# A nanobody at the acidic loops of a sulfotransferase

How do you grip a surface made largely of loops, offering carboxylates, serine hydroxyls and exposed backbone? Water already serves all of these groups well, so a binder that covers them has to supply hydrogen bonds and opposite charges in just the right places. That is the problem posed by our site on a sulfotransferase family protein from a Bacteroidota bacterium.

Here is the target, possibly one domain of the full protein: MNVFILSSGRTGTVTFAAACKHIKGYSVGHEQNVCLTGEDRFSYPDNHIEVDNRLSWLLGRLDSRHNSSTFYVHLTRDPKNVYESFYRRRNRFRTIVNAYHEGILMRSDAVSQDSCKDLVHTIDANIKLFLKDKEECSVTVSLENIESDFFEFIRCIGAEIDEEKALKALHTAHNSSPGNRLVALVRSYGSYVRHRILRFPTPFK

And here is the starting nanobody: DVQLQESGGGLVQAGGSLRLSCAASGSTSSIVFSGWWRQAPGKEREFVARILNNGAIKLADSVKGRFTISIDSAENTLALQMNRLKPEDTAVYYCFASADTTYWGQGTQVTVSS

Predicted starting complex, target first:
């Protein structure tokens, strides 16, 4: 079974991925193929869990590969907390909210809370539409109820998990520091250097 | 190819029970999971329950604690046990089997009178 975690971003995708690493018999990726194009973008091993919120922009192509061995998780968070998180990160280099504001909304002004809210609404609406008739092979996991919802997800797929380690992973990432802006800027710029200057593929235009 | 034939629908009073069955024939070894959807008049279809080959069950929140899904592998039949039925459970119930594609039964009517 291949599992795809769909999200707007800023919903605890790192925490979710860390917990998934304790599921037995599955490999786990986090944005593993984001730099690839063509069929390679969707090439995963069998029994793989992919946490990749950017797949939410590619739902038509993801749907064309849907089969009886595919499962989806809609990872959610209170929308206000999501778009406020995007707004706080708006000055980081090559963010999805800047790509949306400039590239999709065609705006040249500073990113506003309205653009962040519109981004979150658009992605979540598209995920809901994609999953509307897939309830037999999907679940919603909210960050606010992550412990109960995560283990319900595990039960729904009949997977074996080290529960103690998964719980520790869920709690450890929940306690992460709210923001070192300098560290975040360095990480964003390092990603740009790796993808653009060092000739690694990049998901940004 | 998979063919599905449903049975066990009918009229029942609120608080009563029904057991739906879905007999599968053809290429049944290719089935990965099976389950039930339902549709009330004038409403969109609604997920009810499914069971994976590994025995893992998903139930809709509206039926948890009242409905049970099972497979009788000796007879290639899927069963839905419906207990404590409510008028809002009134619908056409469709079994499905997911294999190379999704196969559907013809539907069986369940009517719960108040």
């Amino acid at each position: 079974m291949n599992v795809f975690i769909l999200s707007s971003g800023r919903t605890g995708t790192v925490t979710f991925a860390a917990a998934c690493k304790h599921i037995k018999g599955y490999s786990v990726g986090h944005e593993q193929n984001v730099c690839l194009t063509g069929e390679d973008r969707f090439s995963y091993p069998d029994n793989h869990i992919e946490v990749d919120n950017r797949l939410s922009w590619l739902l038509g192509r993801l749907d064309s590969r849907h089969n009886s061995s595919t499962f989806y998780v809609h990872l959610t968070r209170d929308p206000k907390n999501v778009y406020e998180s995007f707004y706080r990160r708006r000055n980081r280099f090559r963010t999805i909210v800047n790509a949306y504001h400039e590239g999709i909304l065609m705006r040249s002004d500073a990113v506003s809370q309205d653009s962040c809210k519109d981004l979150v609404h658009t992605i979540d609406a598209n995920i809901k539409l994609f999953l509307k008739d897939k309830e037999e092979c999907s679940v919603t996991v909210s960050l606010e109820n992550i412990e109960s919802d995560f283990f319900e997800f595990i039960r729904c797929i009949g997977a074996e998990i080290d529960e103690e380690k998964a719980l520790k992973a869920l709690h450890t990432a929940h306690n992460s520091s709210p923001g070192n802006r300098l560290v975040a800027l360095v990480r964003s710029y390092g990603s740009y250097v790796r993808h653009r200057i060092l000739r690694f593929p990049t998901p940004f235009k | 190819d998979v063919q599905l034939q449903e049975s066990g629908g009918g009229l029942v009073q609120a608080g009563g029970s029904l057991r739906l069955s879905c007999a599968a024939s053809g290429s049944t070894s290719s089935i990965v999971f099976s389950g039930w959807w339902r549709q009330a008049p004038g409403k969109e279809r609604e997920f009810v329950a499914r069971i994976l080959n590994n025995g893992a069950i998903k139930l809709a929140d509206s039926v948890k604690g009242r409905f049970t899904i099972s497979i009788d592998s000796a007879e290639n039949t899927l069963a839905l046990q419906m207990n404590r039925l409510k008028p809002e459970d009134t619908a056409v119930y469709y079994c499905f089997a997911s294999a190379d594609t999704t196969y559907w039964g013809q539907g069986t009517q369940v009517t719960v009178s108040s």

Every structure and binding effect we discuss is a model prediction, and experiments could tell a different story. Numbering runs sequentially along each chain, without an antibody scheme.

At the outset, the nanobody's framework residues W37 and F47 lie against the target's acidic loop around E135 and E136. CDR2 hydrogen bonds to target backbone there and at C156 and I157, while CDR1 and CDR3 meet the target's S68. Mutations are always in the nanobody, and we compare each mutant with the template, the best design up to that point.

## CDR2 and the target's backbone

We begin with A56T, which is predicted to weaken binding sharply. A56 in CDR2 only grazes the target from R155 to G158, and with threonine the model cannot place the nanobody reliably. Perhaps a branched side chain does not fit here, though such light contacts hardly explain so large an effect.

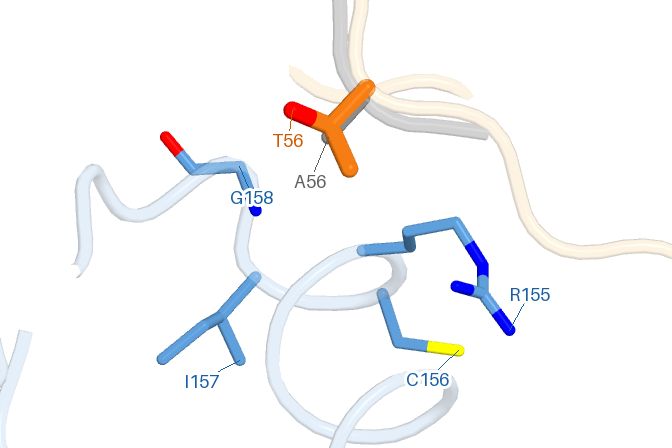
A56T laid onto the template's pose near target R155 to G158, with the old side chain gray, the new one orange and the target's residues blue. Only one of the repeated predictions is pictured each time, with dashes for its possible hydrogen bonds; some don't hold up in repeat predictions, and the text doesn't count them.

Next comes F33L+R50K+K58Q, a large predicted loss. In the template, F33 of CDR1 rests against target S68 and E136. In CDR2, R50 hydrogen bonds to the target backbone at E136 and C156, and K58 does so at E135 and S138. The mutant has no dependable pose, and we cannot apportion blame among its mutations.

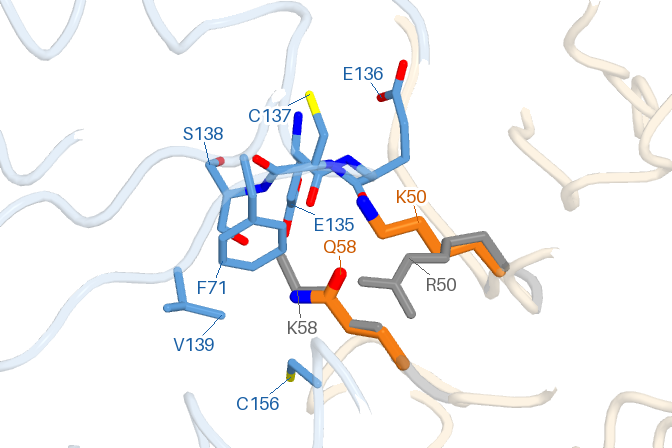
K58Q and R50K laid onto the template's pose, with target E135 to V139 and C156.

R50Y is much less likely to bind, by the model, and again no convincing complex emerges. Arginine's guanidinium can donate hydrogen bonds in several directions, which suits bridging target E136 and C156. Tyrosine's rigid ring and lone hydroxyl probably cannot span those stretches of backbone.

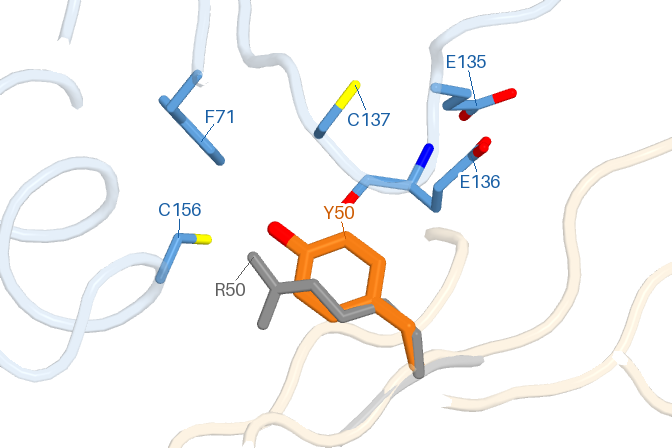
R50Y laid onto the template's pose, with target F71, E135 to C137 and C156.

With N54L, affinity is expected to fall steeply. The amide of N54 in CDR2 hydrogen bonds to the backbone of target I157, whereas leucine keeps no lasting contact. That polar link may be important to this template.

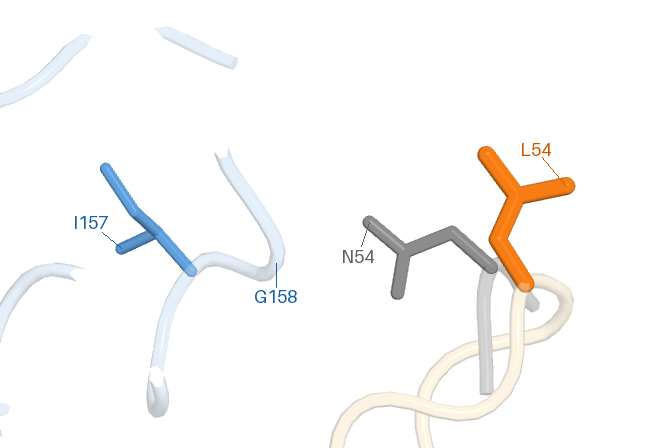
N54L beside target I157 and G158.

## Around the three CDRs

Over in CDR3, T101D is predicted to diminish binding greatly. T101 has no persistent contact with the target, yet the aspartate mutant finds no reliable pose. Added negative charge might be unwelcome near an acidic site, but the contacts give no direct explanation.

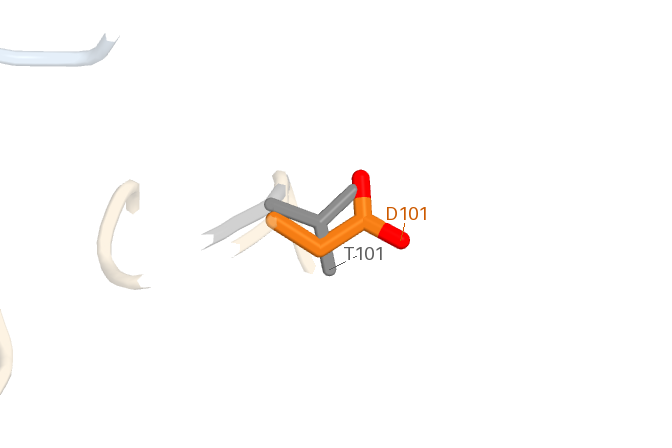
T101D laid onto the template's pose, with no target residue near enough to draw.

Back in CDR2, N54Y gives a predicted loss, a moderate one. Tyrosine retains the hydrogen bond to the backbone of target I157, so that bond alone does not settle the outcome. The bulkier ring may sit less comfortably than the compact amide.

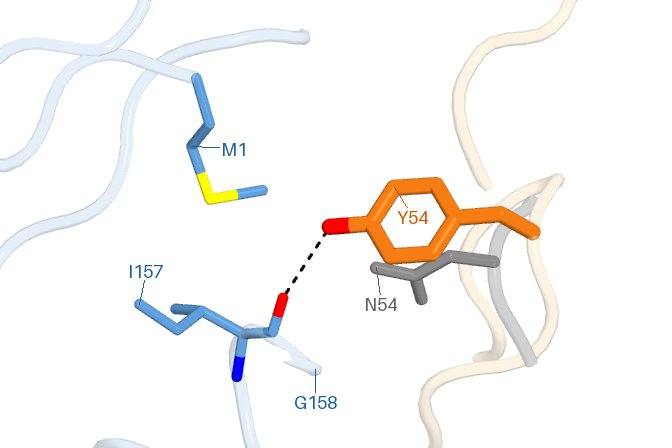
N54Y with target M1, I157 and G158.

The model rates V32Q+F33H+K58N far less likely to bind. It makes the CDR1 residues that cover target S68 more polar, and replaces the lysine that reaches the backbone of target E135 and S138 with a short, neutral amide. No trustworthy pose remains, and any of these mutations could be responsible.

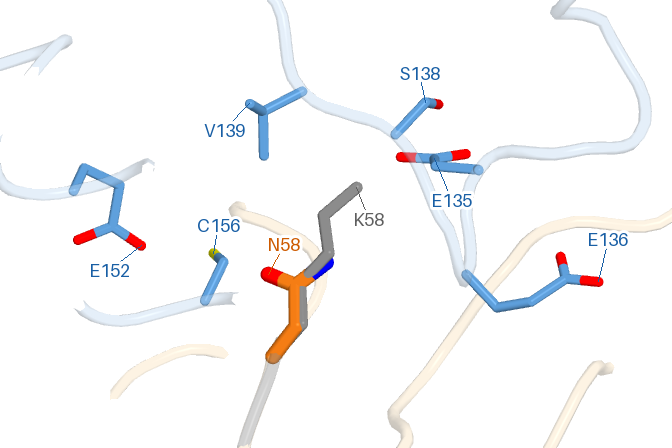
K58N laid onto the template's pose, with target E135, E136, S138, V139, E152 and C156.

Now R50K on its own, which is expected to reduce affinity severely. Lysine trades arginine's backbone bonds at target E136 and C156 for bonds at E135 and S138, plus a salt bridge to E135, and the nanobody adopts a different pose. Notice that the charge is preserved. What seems to matter is the reach and branching shape of arginine.

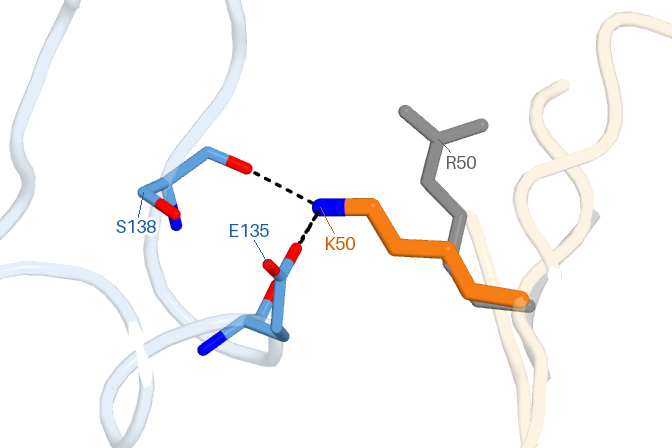
R50K with target E135 and S138, the template laid onto the mutant's pose.

## CDR3 and the serine loop

T102R is predicted to strengthen binding. Threonine at this CDR3 position has no stable contact, while arginine lies against target E136 and forms a salt bridge with it. A long cation plausibly compensates a carboxylate that the nanobody is already covering. Elsewhere, the nanobody's V32 shifts from target S68 to S69, its F33 adds S69 and C137, and its K64 loses a salt bridge to target E152. This mutant becomes the template.

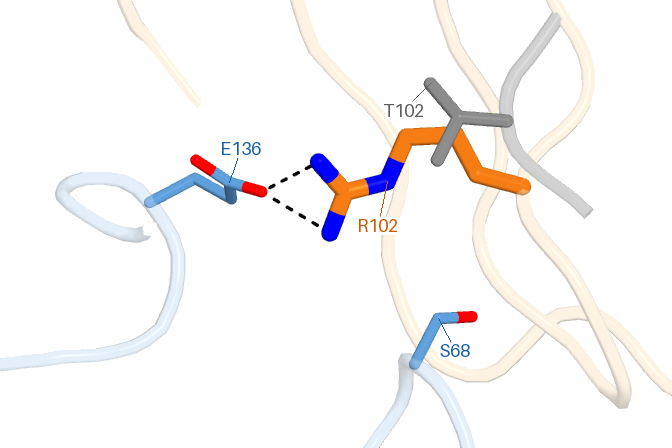
T102R with target S68 and E136.

T101S leaves predicted binding essentially unchanged. In the new template, position 101 hydrogen bonds to target S68 through its own backbone, which serine does equally well, so threonine's methyl looks dispensable. A salt bridge appears between framework R45 and target D133 without evident benefit, and we keep the template.

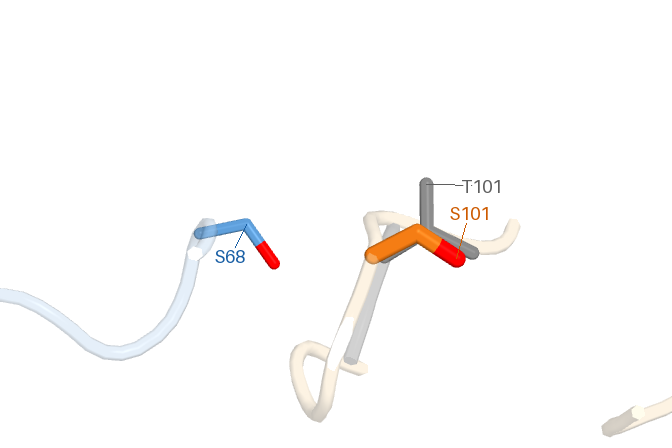
T101S beside target S68.

For A99I+D100G+T101V, expected affinity is also about level. The nanobody's backbone bonds to target S68 and S69 move from positions 99 and 101 to the new glycine, leaving isoleucine and valine at the fringe. Its F33 and R102 no longer pack against target E136, although F33 picks up M1. CDR3 apparently has more than one way to meet the serines, and these mutations are not carried forward.

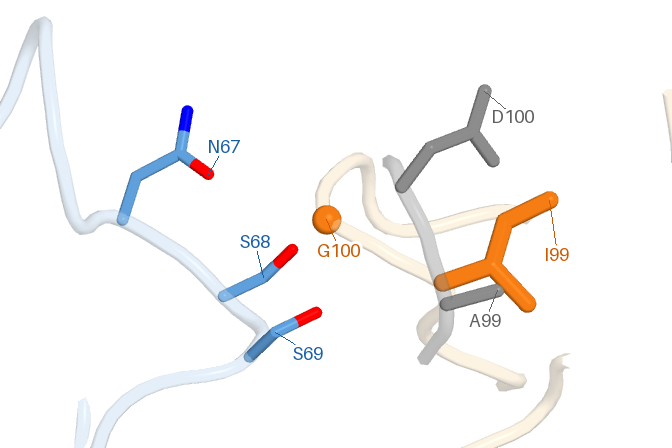
D100G and A99I with target N67, S68 and S69.

We return to N54L, now in the presence of R102, and the model predicts no appreciable change. Leucine gives up the backbone bonds to target I157 and G158 and merely brushes G158. Meanwhile the nanobody's F33 exchanges target S68 and E136 for M1 and F71, and its A99 gains a backbone-to-backbone bond with target S69. The mutation that was so costly earlier is tolerated, perhaps because CDR3 now provides more support. The template keeps N54.

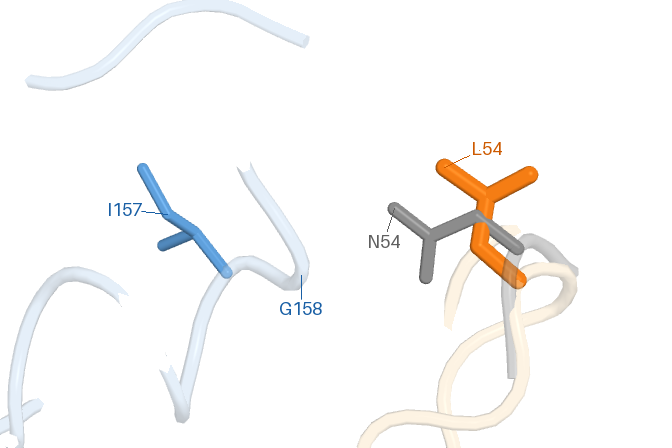
N54L on the R102 template, beside target I157 and G158.

## The side chains around target E136

R50K+A56V+R102K brings a large predicted loss. The pose changes, with K50 again bonding to target E135 and S138. V56 has no sustained contact, and K102 touches target E136 without a salt bridge. The resemblance to R50K alone makes that mutation the leading suspect, though the others may contribute.

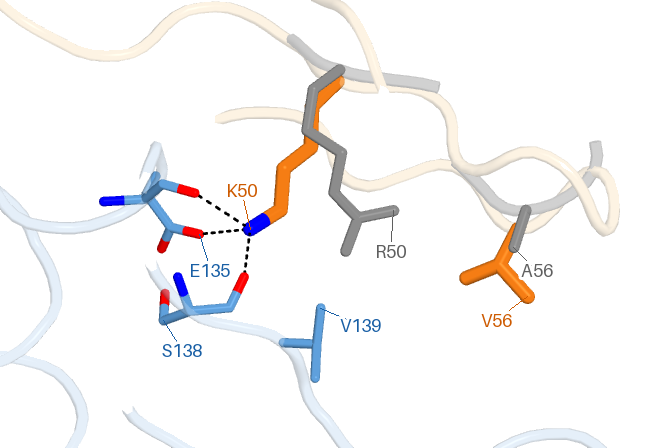
R50K and A56V with target E135, S138 and V139, the template laid onto the mutant's pose.

Taken alone, R102K is expected to enhance affinity. Lysine keeps the salt bridge to target E136 with less packing, and its backbone now hydrogen bonds to target S68. The nanobody's F33 leaves target S68 and gains M1 and F71, while its R45 pairs with target D133. The benefit may come from this broader settling of the interface. Unlike position 50, position 102 accepts either cation, and K102 enters the template.

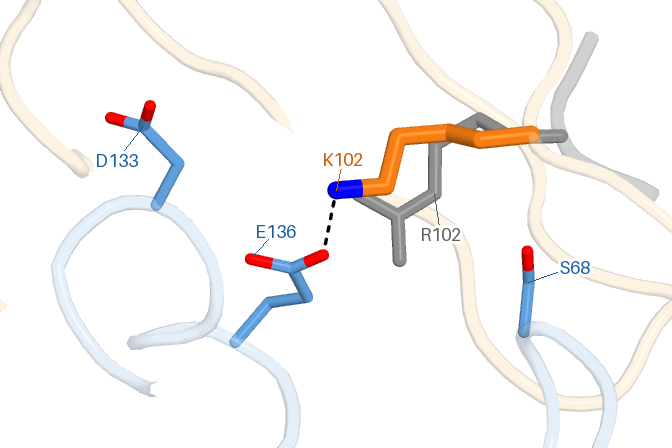
R102K with target S68, D133 and E136.

K102H is predicted to weaken binding drastically. Histidine still hydrogen bonds to target E136, but the salt bridge and the backbone bond to target S68 disappear, and the nanobody's F33 loses target M1, F71 and C137. Histidine is shorter and mostly uncharged at neutral pH, which supports the idea that this position needs both reach and positive charge.

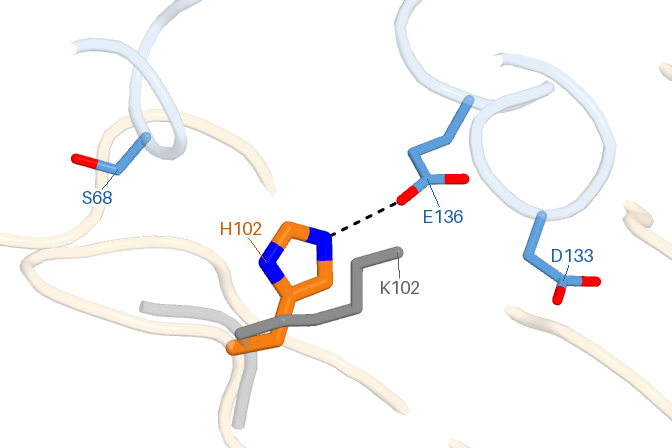
K102H with target S68, D133 and E136.

A99Q+T101H+K102R is predicted to boost binding. Q99 keeps alanine's backbone bonds to target S69 and adds a backbone-to-backbone bond with S68, which H101 only skims, as threonine did. R102 retains the S68 bond and the E136 salt bridge, adding packing on target E136 and a hydrogen bond to the backbone of target D133. Since lysine was preferred a moment ago, arginine's value may depend on its neighbors, but no single mutation can claim the gain. The whole set goes into the template.

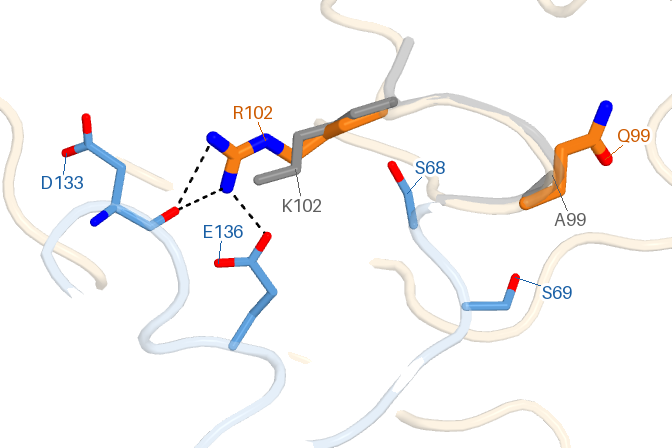
K102R and A99Q with target S68, S69, D133 and E136.

## CDR1 and CDR2 between the target's loops

On this template, R50I is far less likely to bind, by the model, and yields no credible pose. Isoleucine's side chain cannot hydrogen bond to the backbone of target E136 or C156. The remodeled CDR3 apparently cannot make up for losing that bridge.

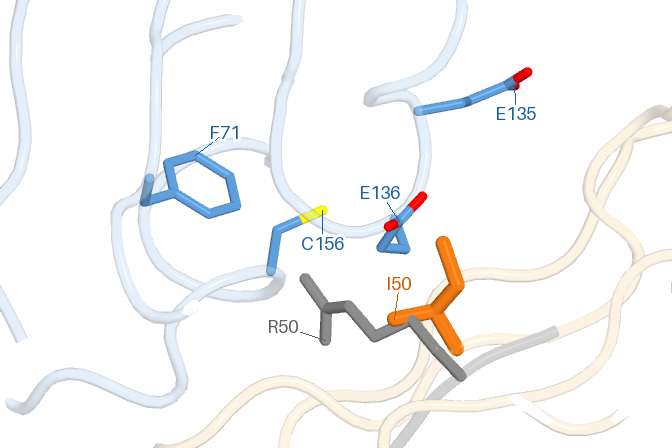
R50I laid onto the template's pose, with target F71, E135, E136 and C156.

F33Y+L52F+Q99A is expected to reduce affinity. F33 spreads across target M1, S69, F71, E136 and C137, whereas tyrosine contacts only S68 and E136. In CDR2, F52 keeps leucine's contact with target I157 and takes over M1 and F71, and in CDR3, A99 loses the backbone-to-backbone bonds with the target serines. The aromatic rings may be competing for one patch, but we cannot separate that from the CDR3 change. The template stands.

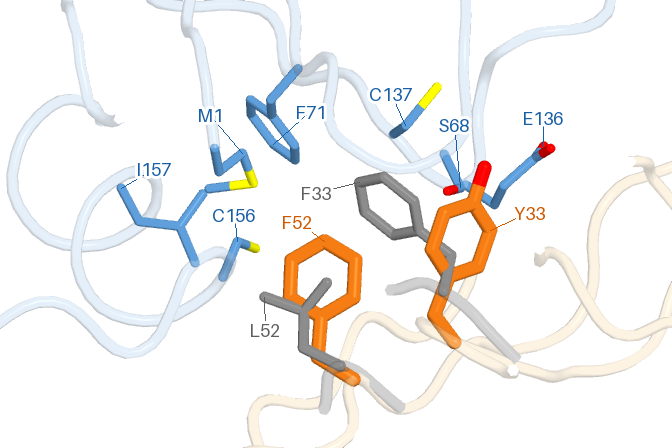
F33Y and L52F with target M1, S68, F71, E136, C137, C156 and I157.

## What this target asks of a binder

The best design is the start plus A99Q+T101H+T102R. It has a confidently modeled interface and is predicted to bind far more strongly than the starting nanobody.

Its sequence is: DVQLQESGGGLVQAGGSLRLSCAASGSTSSIVFSGWWRQAPGKEREFVARILNNGAIKLADSVKGRFTISIDSAENTLALQMNRLKPEDTAVYYCFASQDHRYWGQGTQVTVSS

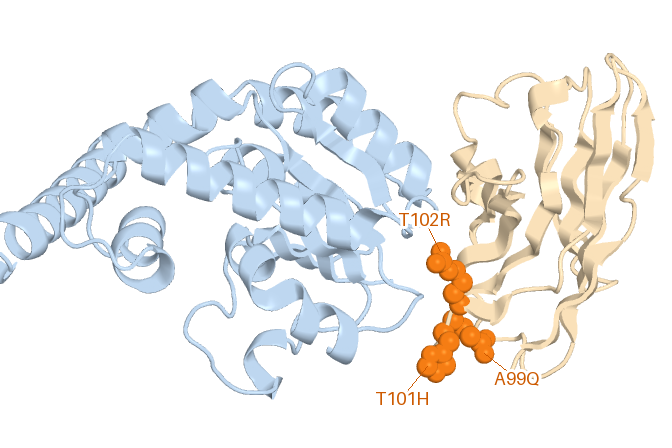
The whole final complex, with the target pale blue, the nanobody pale orange and the side chains that differ from the start as orange spheres.

The predictions favor a binder organized around target E136. They want arginine at nanobody position 50, tying together the target backbone at E136 and C156, and a long cation, arginine or lysine, at position 102 to meet the E136 carboxylate. The nanobody's W37, F47 and F96 provide aromatic cover for the acidic loop, and its E44 and R45 pair with target K132 and D133, though none of these was varied.

CDR3 holds the target's S68 and S69 mainly through backbone hydrogen bonds and tolerates a range of side chains at 99 to 101. Phenylalanine at nanobody position 33, for packing, and lysine at 58, for bonding to backbone, are sensible to keep, although they were only changed in combinations. Asparagine is the safest choice at 54, where the cost of leucine depends on the template.

What the predictions disfavor is replacing the nanobody's R50, even with lysine, or putting histidine at 102. On the starting design, they also argue against threonine at 56, tyrosine at 54 and aspartate at 101.